The target is a transglycosylase SLT domain-containing protein from Alphaproteobacteria.

Target sequence: MPGPVAITAAQIIAACSVNTHADTVRAIISVESSGNPLAIGVNGPLRLRAARDPADAAQLARYAISMGYSVDMGLMQVNSRNLAKLGLTPETVFDPCNNIRAGTTILSDNYIRARVIHGDGQNALQASLSAYNTGSMTRGFRNGYVRRYYGGAPIAEARLPADSGNPAGPPPQIVIVDDPYQSGSSVFTRKESANVRVAAVAP

Starting minibinder sequence: MRSGISPFIERVREQFEELVSVADSLLENAPPSMAESLFSSVESKVAQYLRSDDPRLRRLARRYLRRIRRMRRLFRRRRR

The predicted pose of the binder on its target:
């Protein structure tokens, strides 16, 4: 009677990512929100309680914005200043698919600019990660943000090709519960950090 | 001269099959709160190939897009 297959985090990432490899998306989700789709970071001294659901998260985010702060929202911590150009609102950005699409759009745009300087590869990816955090292709190295993606491995060792060295086994099967906004959900938690890379460019 | 894009077309077809798998899971098991955003994203990824210079990719995209849109309509009917 019940459906045999629930939608998985891997399926959500595959469906919603823009030009970004799934391992990279999982790494950013881990670093930015620890897999919490209702995560809110206020860029300032205001402290918010944990959101209970996406409507509550939107209300909390709007409150912080009304007080003059920018706010980082959801799985990939999309900043409030990016919402309008991405066609999103606080009410829609906490949806895991919308959030992943938004965050990977920002990262992909950063990568396009970074590869002009660095060529395709890990150097451009790292610069685009720096810009994801800081708006600067360099400050994310100085503040330690980029290092979070490489687990102590030297940057040169993290230049593995996007598709080589990835596990050939089946993707993790994680059942999406009735409330996809559970705090601390392992659905989006990264299982491995070694292969941060840019997804293959679409034709 | 041999076409250099046959293996590429097969990789795109495999990507489309994975996207159909997402649509099928949504049809059978989706939480309503995520279904519309996921269907929209799946459709958008396939629809990008409608603008391809390669007519084979355009035909492939049209075929898969029709399939995904049918699943989406069935999903919407079941929610009524």
């Amino acid at each position: 009677m019940p459906g045999p297959v629930a939608i998985t985090a891997a399926q959500i990432i595959a469906a919603c990512s823009v030009n970004t490899h799934a391992d990279t998306v999982r790494a950013i989700i881990s670093v930015e929100s620890s897999g919490n789709p209702l995560a809110i970071g206020v860029n300032g001294p205001l402290r918010l309680r944990a959101a209970r659901d996406p409507a509550d998260a939107a209300q909390l985010a709007r409150y912080a914005i009304s007080m003059g702060y920018s706010v980082d929202m959801g799985l990939m911590q999309v900043n409030s200043r990016n919402l309008a150009k991405l066609g999103l609102t606080p009410e829609t950005v906490f949806d895991p698919c919308n959030n992943i699409r938004a965050g990977t759009t920002i990262l992909s745009d950063n990568y396009i600019r970074a590869r002009v300087i660095h060529g395709d590869g890990q150097n451009a990816l790292q610069a685009s990660l720096s810009a994801y955090n800081t708006g600067s292709m360099t400050r994310g190295f100085r503040n330690g943000y980029v290092r979070r993606y490489y687990g102590g491995a030297p940057i040169a060792e993290a230049r593995l090709p996007a598709d080589s060295g990835n596990p050939a086994g089946p993707p993790p099967q994680i059942v999406i519960v009735d409330d996809p906004y559970q705090s601390g959900s392992s659905v989006f938690t990264r299982k491995e950090s070694a292969n941060v890379r840019v997804a293959a460019v679409a034709p | 001269m041999r076409s250099g894009i046959s293996p590429f077309i097969e990789r795109v077809r495999e990507q489309f099959e994975e996207l159909v798998s997402v649509a099928d899971s949504l049809l059978e098991n989706a939480p309503p709160s995520m279904a519309e955003s996921l269907f929209s994203s799946v459709e958008s990824k396939v629809a990008q190939y409608l603008r391809s210079d390669d007519p084979r990719l355009r035909r492939l995209a049209r075929r898969y897009l029709r399939r995904i849109r049918r699943m989406r309509r069935l999903f919407r009917r079941r929610r009524r």

Every structure and outcome here is a computed prediction, with no laboratory measurement behind it.

## Design 1

Do Phe8Arg and Met34Thr undermine what the starting binder does well?

Prediction: No, the design keeps pace. In a shifted pose, Arg8 on the binder's first helix gains a salt bridge to target Asp178 and a hydrogen bond to the Asp179 backbone, while binder Gln48 meets target Pro180. On the second helix, Met34 lay against target Ile12 and Pro96, whereas Thr34 only grazes Asp95 and Pro96. Gains and losses may cancel, and the starting binder remains the current lead.

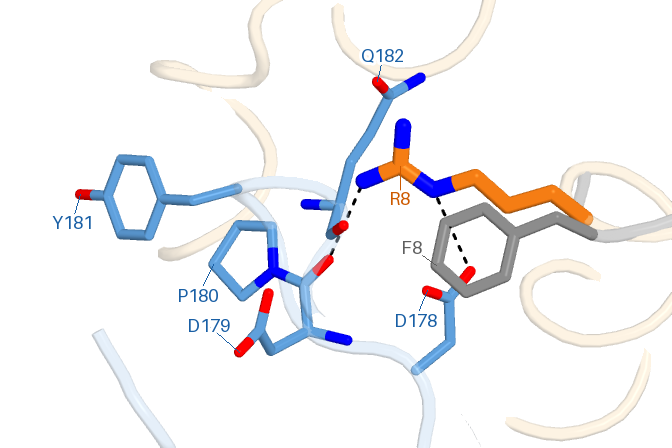
Phe8Arg near target Asp178 and Asp179, with the old side chain gray, the new one orange and target residues blue. In every panel, a dashed line is a polar contact in that particular model; a bond that most other predictions lack is treated as absent in the text.

## Design 2

What happens to binding with Val22Lys and Ser33Glu?

Prediction: It probably deteriorates sharply. Binder Val22 rested against target Gln11, and the loop residue Ser33 brushed target Asp95. The variant has no reliable pose, but a long lysine could crowd the first site, and glutamate could repel the aspartate.

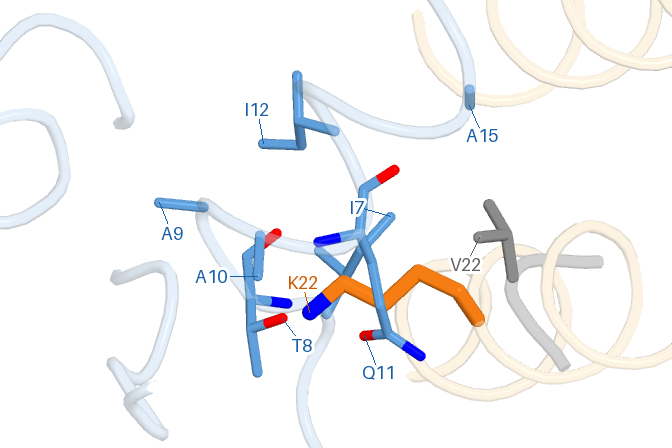
Val22Lys overlaid on the earlier pose, near target Gln11 and Ile12.

## Design 3

Should Asn29Phe and Tyr49Lys go into affinity maturation?

Prediction: They are optional, as binding seems unaffected. The binder's loop trades Asn29's hydrogen bond to the target Val5 backbone for phenylalanine packing across Pro4, Val5 and Ala6, perhaps an even exchange. The pose shifts, bringing binder Val42 against target Ala15. Neither residue at position 49 makes steady contact, and the current lead stays.

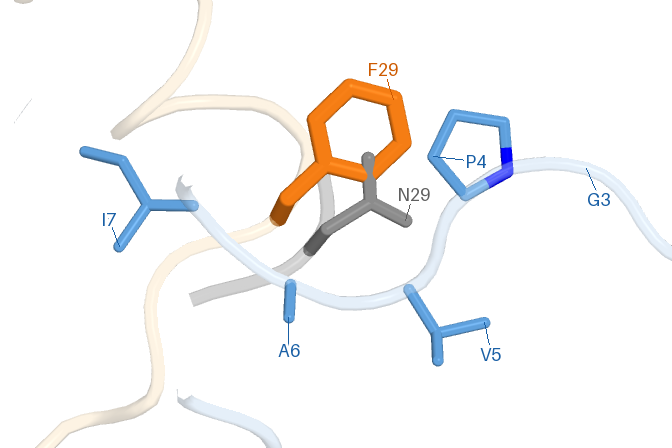
Asn29Phe beside target Pro4, Val5 and Ala6.

## Design 4

Do Ser37His and Leu38Phe undermine the current lead?

Prediction: Yes, severely. On the binder's second helix, Ser37 hydrogen-bonded to target Asp95, and Leu38 nestled against Ile12 and Cys97. No dependable pose emerges, possibly because two neighboring rings need more room than this surface offers.

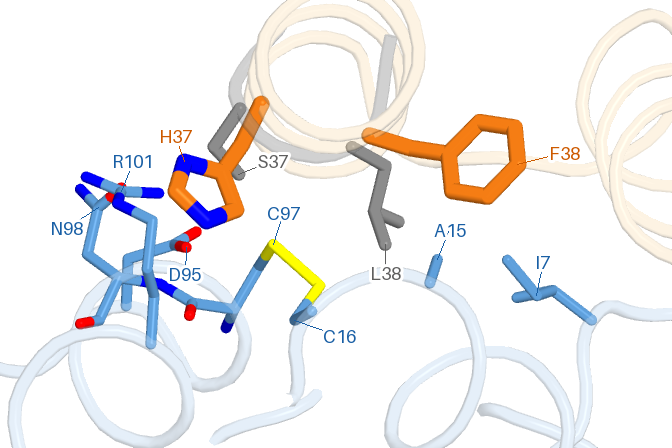
Ser37His and Leu38Phe overlaid on the earlier pose, near target Asp95 and Cys97.

## Design 5

How does binding respond to Leu38Gln and Lys45Gln?

Prediction: It probably falls steeply. Binder Lys45 hydrogen-bonded to the backbone of target Ala14 and Ser17 and lay against Ala15. Glutamine removes that positive charge, and at position 38 it brings a polar group to a hydrophobic contact. Either could explain why the pose becomes uncertain.

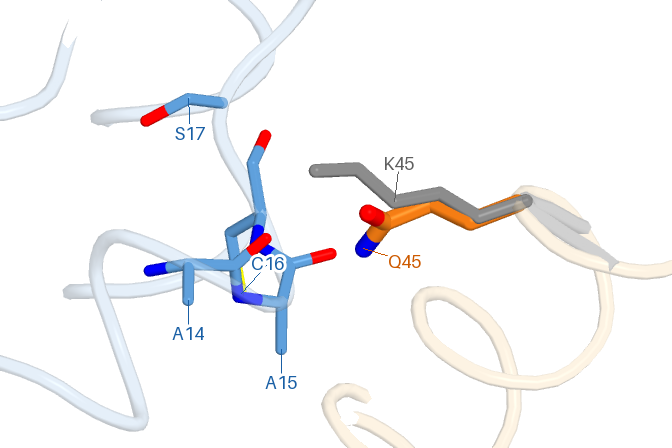
Lys45Gln overlaid on the earlier pose, near target Ala14, Ala15 and Ser17.

## Design 6

Should Leu38Ile and Lys45Pro be carried forward?

Prediction: No, together they seem to weaken binding greatly, leaving no trustworthy pose. Isoleucine keeps binder position 38 hydrophobic. Proline is the likelier problem, since it cannot supply lysine's hydrogen bonds to the target and tends to disrupt helices, but the pairing leaves this unproven.

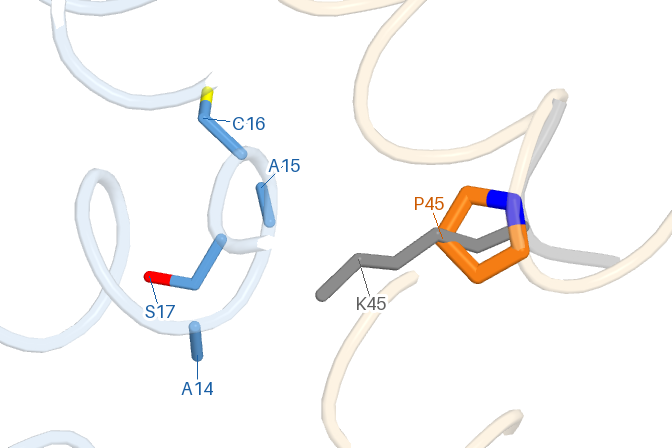
Lys45Pro overlaid on the earlier pose, near target Ala14, Ala15 and Ser17.

## Design 7

Do Ser25Asp and Tyr49Glu weaken the current lead?

Prediction: Yes, they do. Ser25, on the binder's first helix, touched target Ile7 and hydrogen-bonded to Gln11, while Tyr49 had no steady partner. The new pose is unreliable, but a charged aspartate may sit poorly beside the nonpolar Ile7.

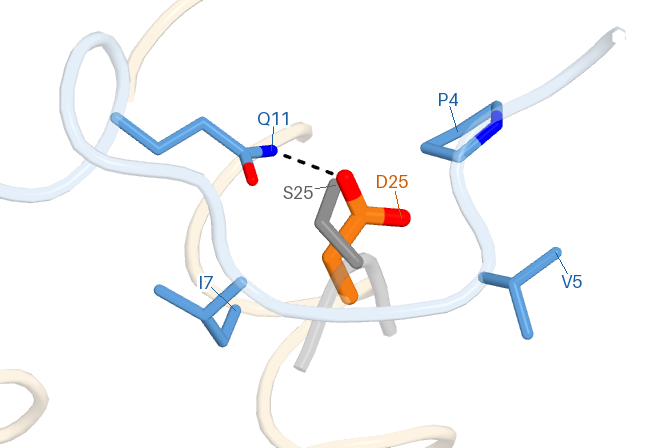
Ser25Asp near target Ile7 and Gln11.

## Design 8

What becomes of binding with Ser21Asp and Ser41Pro?

Prediction: It probably deteriorates. Binder Ser21 only skimmed target Gln11, whereas Ser41 sat against target Cys16. With no clear pose to inspect, one plausible cause is that proline distorts the second helix where it meets the target.

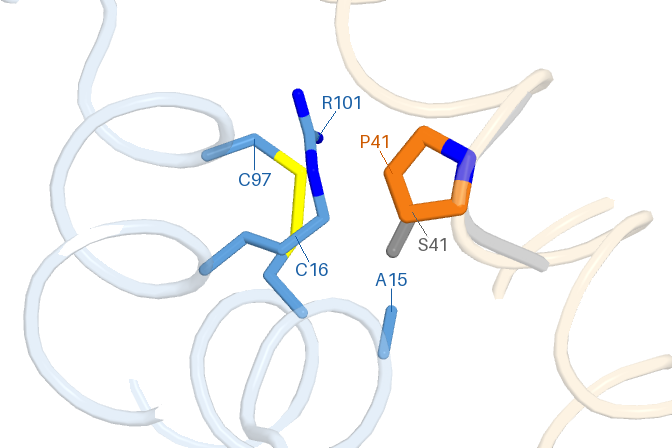
Ser41Pro overlaid on the earlier pose, near target Ala15 and Cys16.

## Design 9

Do Leu38Arg and Tyr49Gln belong in affinity maturation?

Prediction: No, they seem to damage binding badly, and no convincing pose remains. Binder Tyr49 had no steady contact to lose, so suspicion falls on Arg38, which would put a long, charged side chain where leucine met target Ile12 and Cys97.

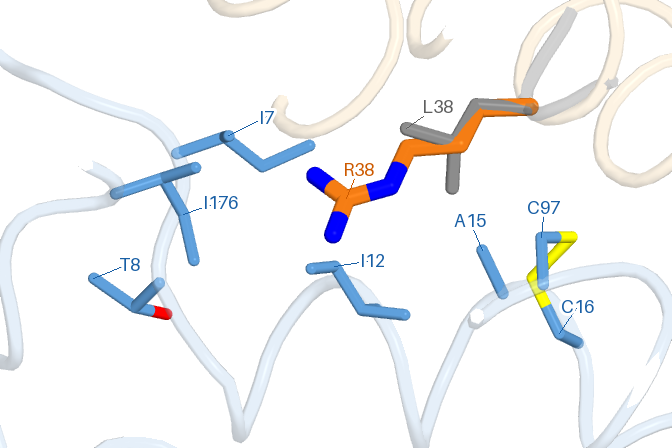
Leu38Arg overlaid on the earlier pose, near target Ile12 and Cys97.

## Design 10

Do Ile5Glu and Ser41Ala undermine the current lead?

Prediction: No, they build on it, and this design becomes the current lead. Binder position 5 makes no steady contact before or after. Ala41 sits against target Cys16 as serine did, though the pose shifts. The contacts alone do not explain the gain, but alanine favors helices and may better suit the largely nonpolar cysteine.

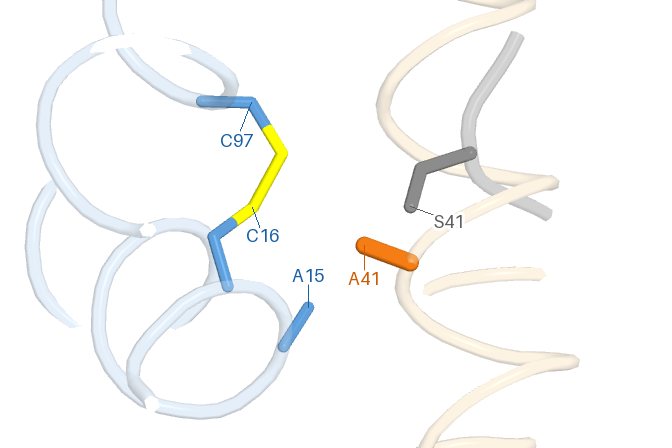
Ser41Ala beside target Ala15, Cys16 and Cys97.

## Design 11

What happens to binding with Ser25Tyr and Ala41Met?

Prediction: It probably drops a long way. Both edits enlarge small binder residues: Ser25 hydrogen-bonded to target Gln11, and Ala41 touched Cys16. The pose is no longer dependable, suggesting that at least one site lacks room.

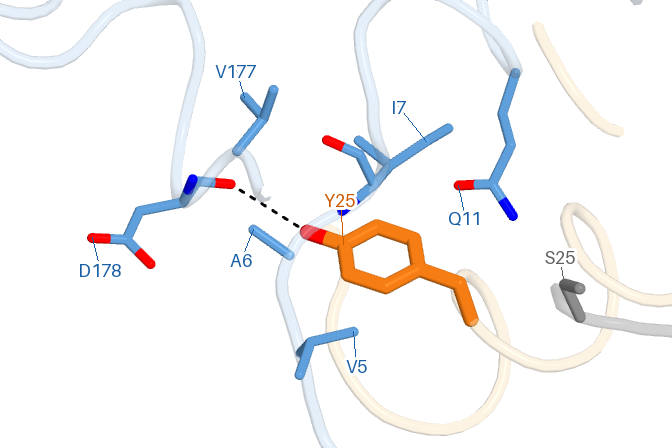
Ser25Tyr near target Ile7 and Gln11.

## Design 12

Should Val22Tyr and Lys45Glu be taken forward?

Prediction: No, they seem to undermine binding severely. Tyrosine adds bulk where binder Val22 met target Gln11. Glutamate reverses Lys45's charge and cannot donate its hydrogen bonds to the backbone of target Ala14 and Ser17. Either could account for the lack of a credible pose.

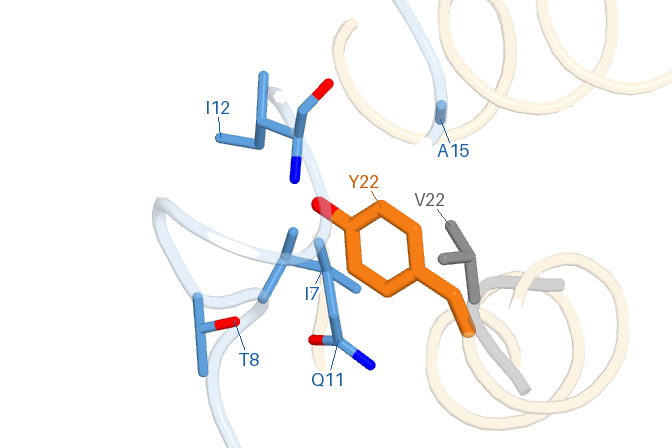
Val22Tyr overlaid on the earlier pose, near target Gln11 and Ala15.

## Design 13

Do Met34Thr and Leu38Ile erode what the current lead does well?

Prediction: No, they improve on it, giving a new current lead. Binder Thr34 lies against target Asp95 and Pro96, where methionine reached Ile12 and Pro96. Ile38 keeps leucine's contact with Cys97 but also gives up Ile12. These compact side chains may let the second helix settle better in the shifted pose. Both appeared earlier, with other partners, in designs that brought no gain, so context seems to matter.

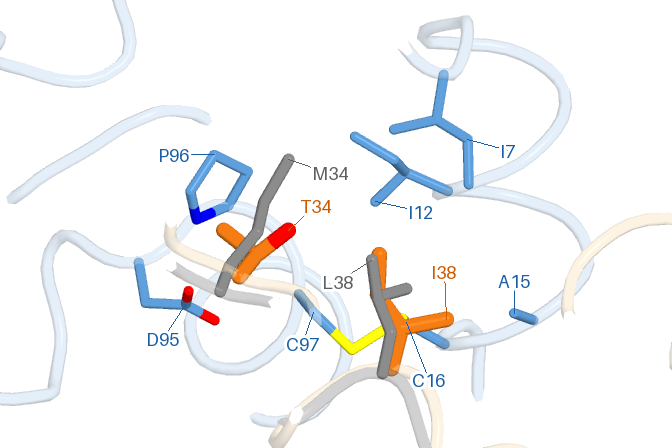
Met34Thr and Leu38Ile near target Ile12, Asp95, Pro96 and Cys97.

## Design 14

How does binding change with Ser25Thr and Asn29Ala?

Prediction: It probably improves, and both edits join the current lead. Binder Thr25 keeps the hydrogen bond to target Gln11 and adds packing against Ile7 and Gln11, plausibly through its extra methyl group. Ala29 touches target Val5, whereas Asn29 had come to rest on Pro4. As the pose shifts, binder Thr34 also gains a hydrogen bond to the target Cys97 backbone. Neither edit can be credited alone.

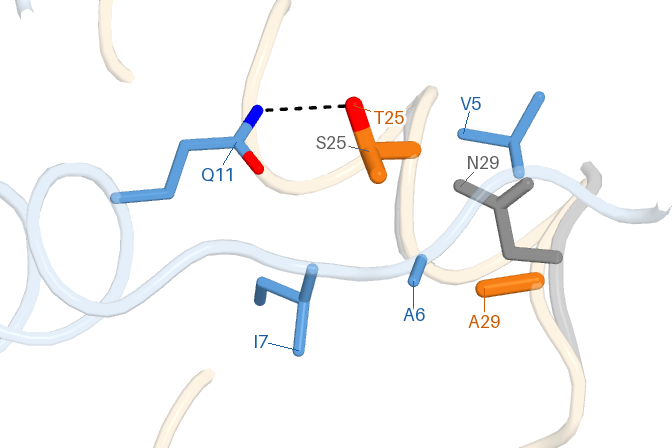
Ser25Thr and Asn29Ala near target Val5, Ile7 and Gln11.

## Design 15

Should Thr25Lys and Pro32Leu go into affinity maturation?

Prediction: No, they seem to reduce binding. In a shifted pose, binder Lys25 reaches target Val5 but loses threonine's packing on Ile7 and Gln11, along with the hydrogen bond. In the binder's loop, Leu32 touches target Ile7 as proline did. The losses at position 25 are the likelier cause, though the loop may also miss proline's rigidity.

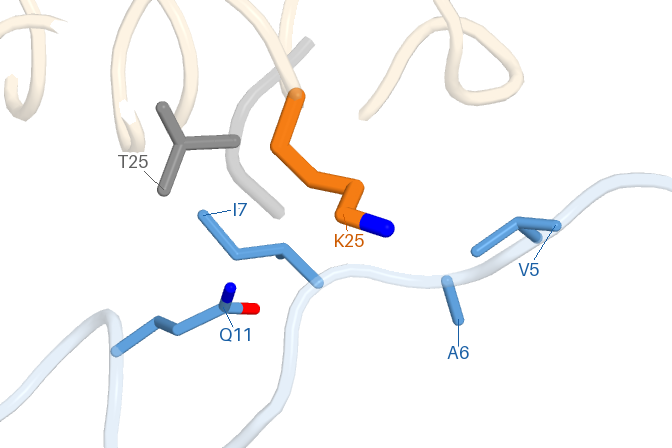
Thr25Lys near target Val5, Ile7 and Gln11.

## What the target favors

Design 14 is the best overall, with a confidently modelled interface and predicted binding far better than the start. It carries Ile5Glu, Ser25Thr, Asn29Ala, Met34Thr, Leu38Ile and Ser41Ala.

Final sequence: MRSGESPFIERVREQFEELVSVADTLLEAAPPSTAESIFSAVESKVAQYLRSDDPRLRRLARRYLRRIRRMRRLFRRRRR

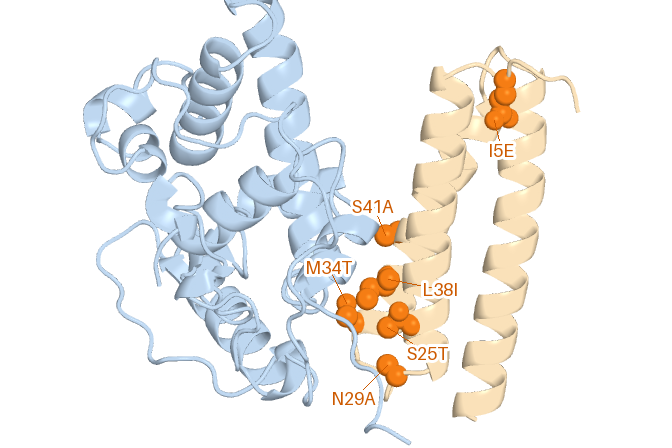
The final complex, with the target pale blue, the binder pale orange and side chains that differ from the start as orange spheres.

On the binder's first helix and loop, the predictions favor compact side chains: Val22 against target Gln11, and Thr25 combining packing on Ile7 with a hydrogen bond to Gln11. Binder Leu26 and Pro32 also cover target Ile7, while Glu28 and Ala29 meet Val5. Position 29 appears to accept a range of sizes.

On the second helix, they favor small hydroxyl residues, Thr34 and Ser37, which hydrogen-bond to target Asp95. Next come a branched hydrophobic residue at 38 against target Cys97, alanine at 41 against Cys16, and Lys45 bonding to the backbone of Ala14, Ala15 and Ser17.

They disfavor bulky or charged residues at binder positions 22 and 25, aromatic or polar ones at 38, added bulk at 37 and 41, proline within the second helix, and any tested replacement of Lys45. Because every edit came in a pair, these preferences remain inferences.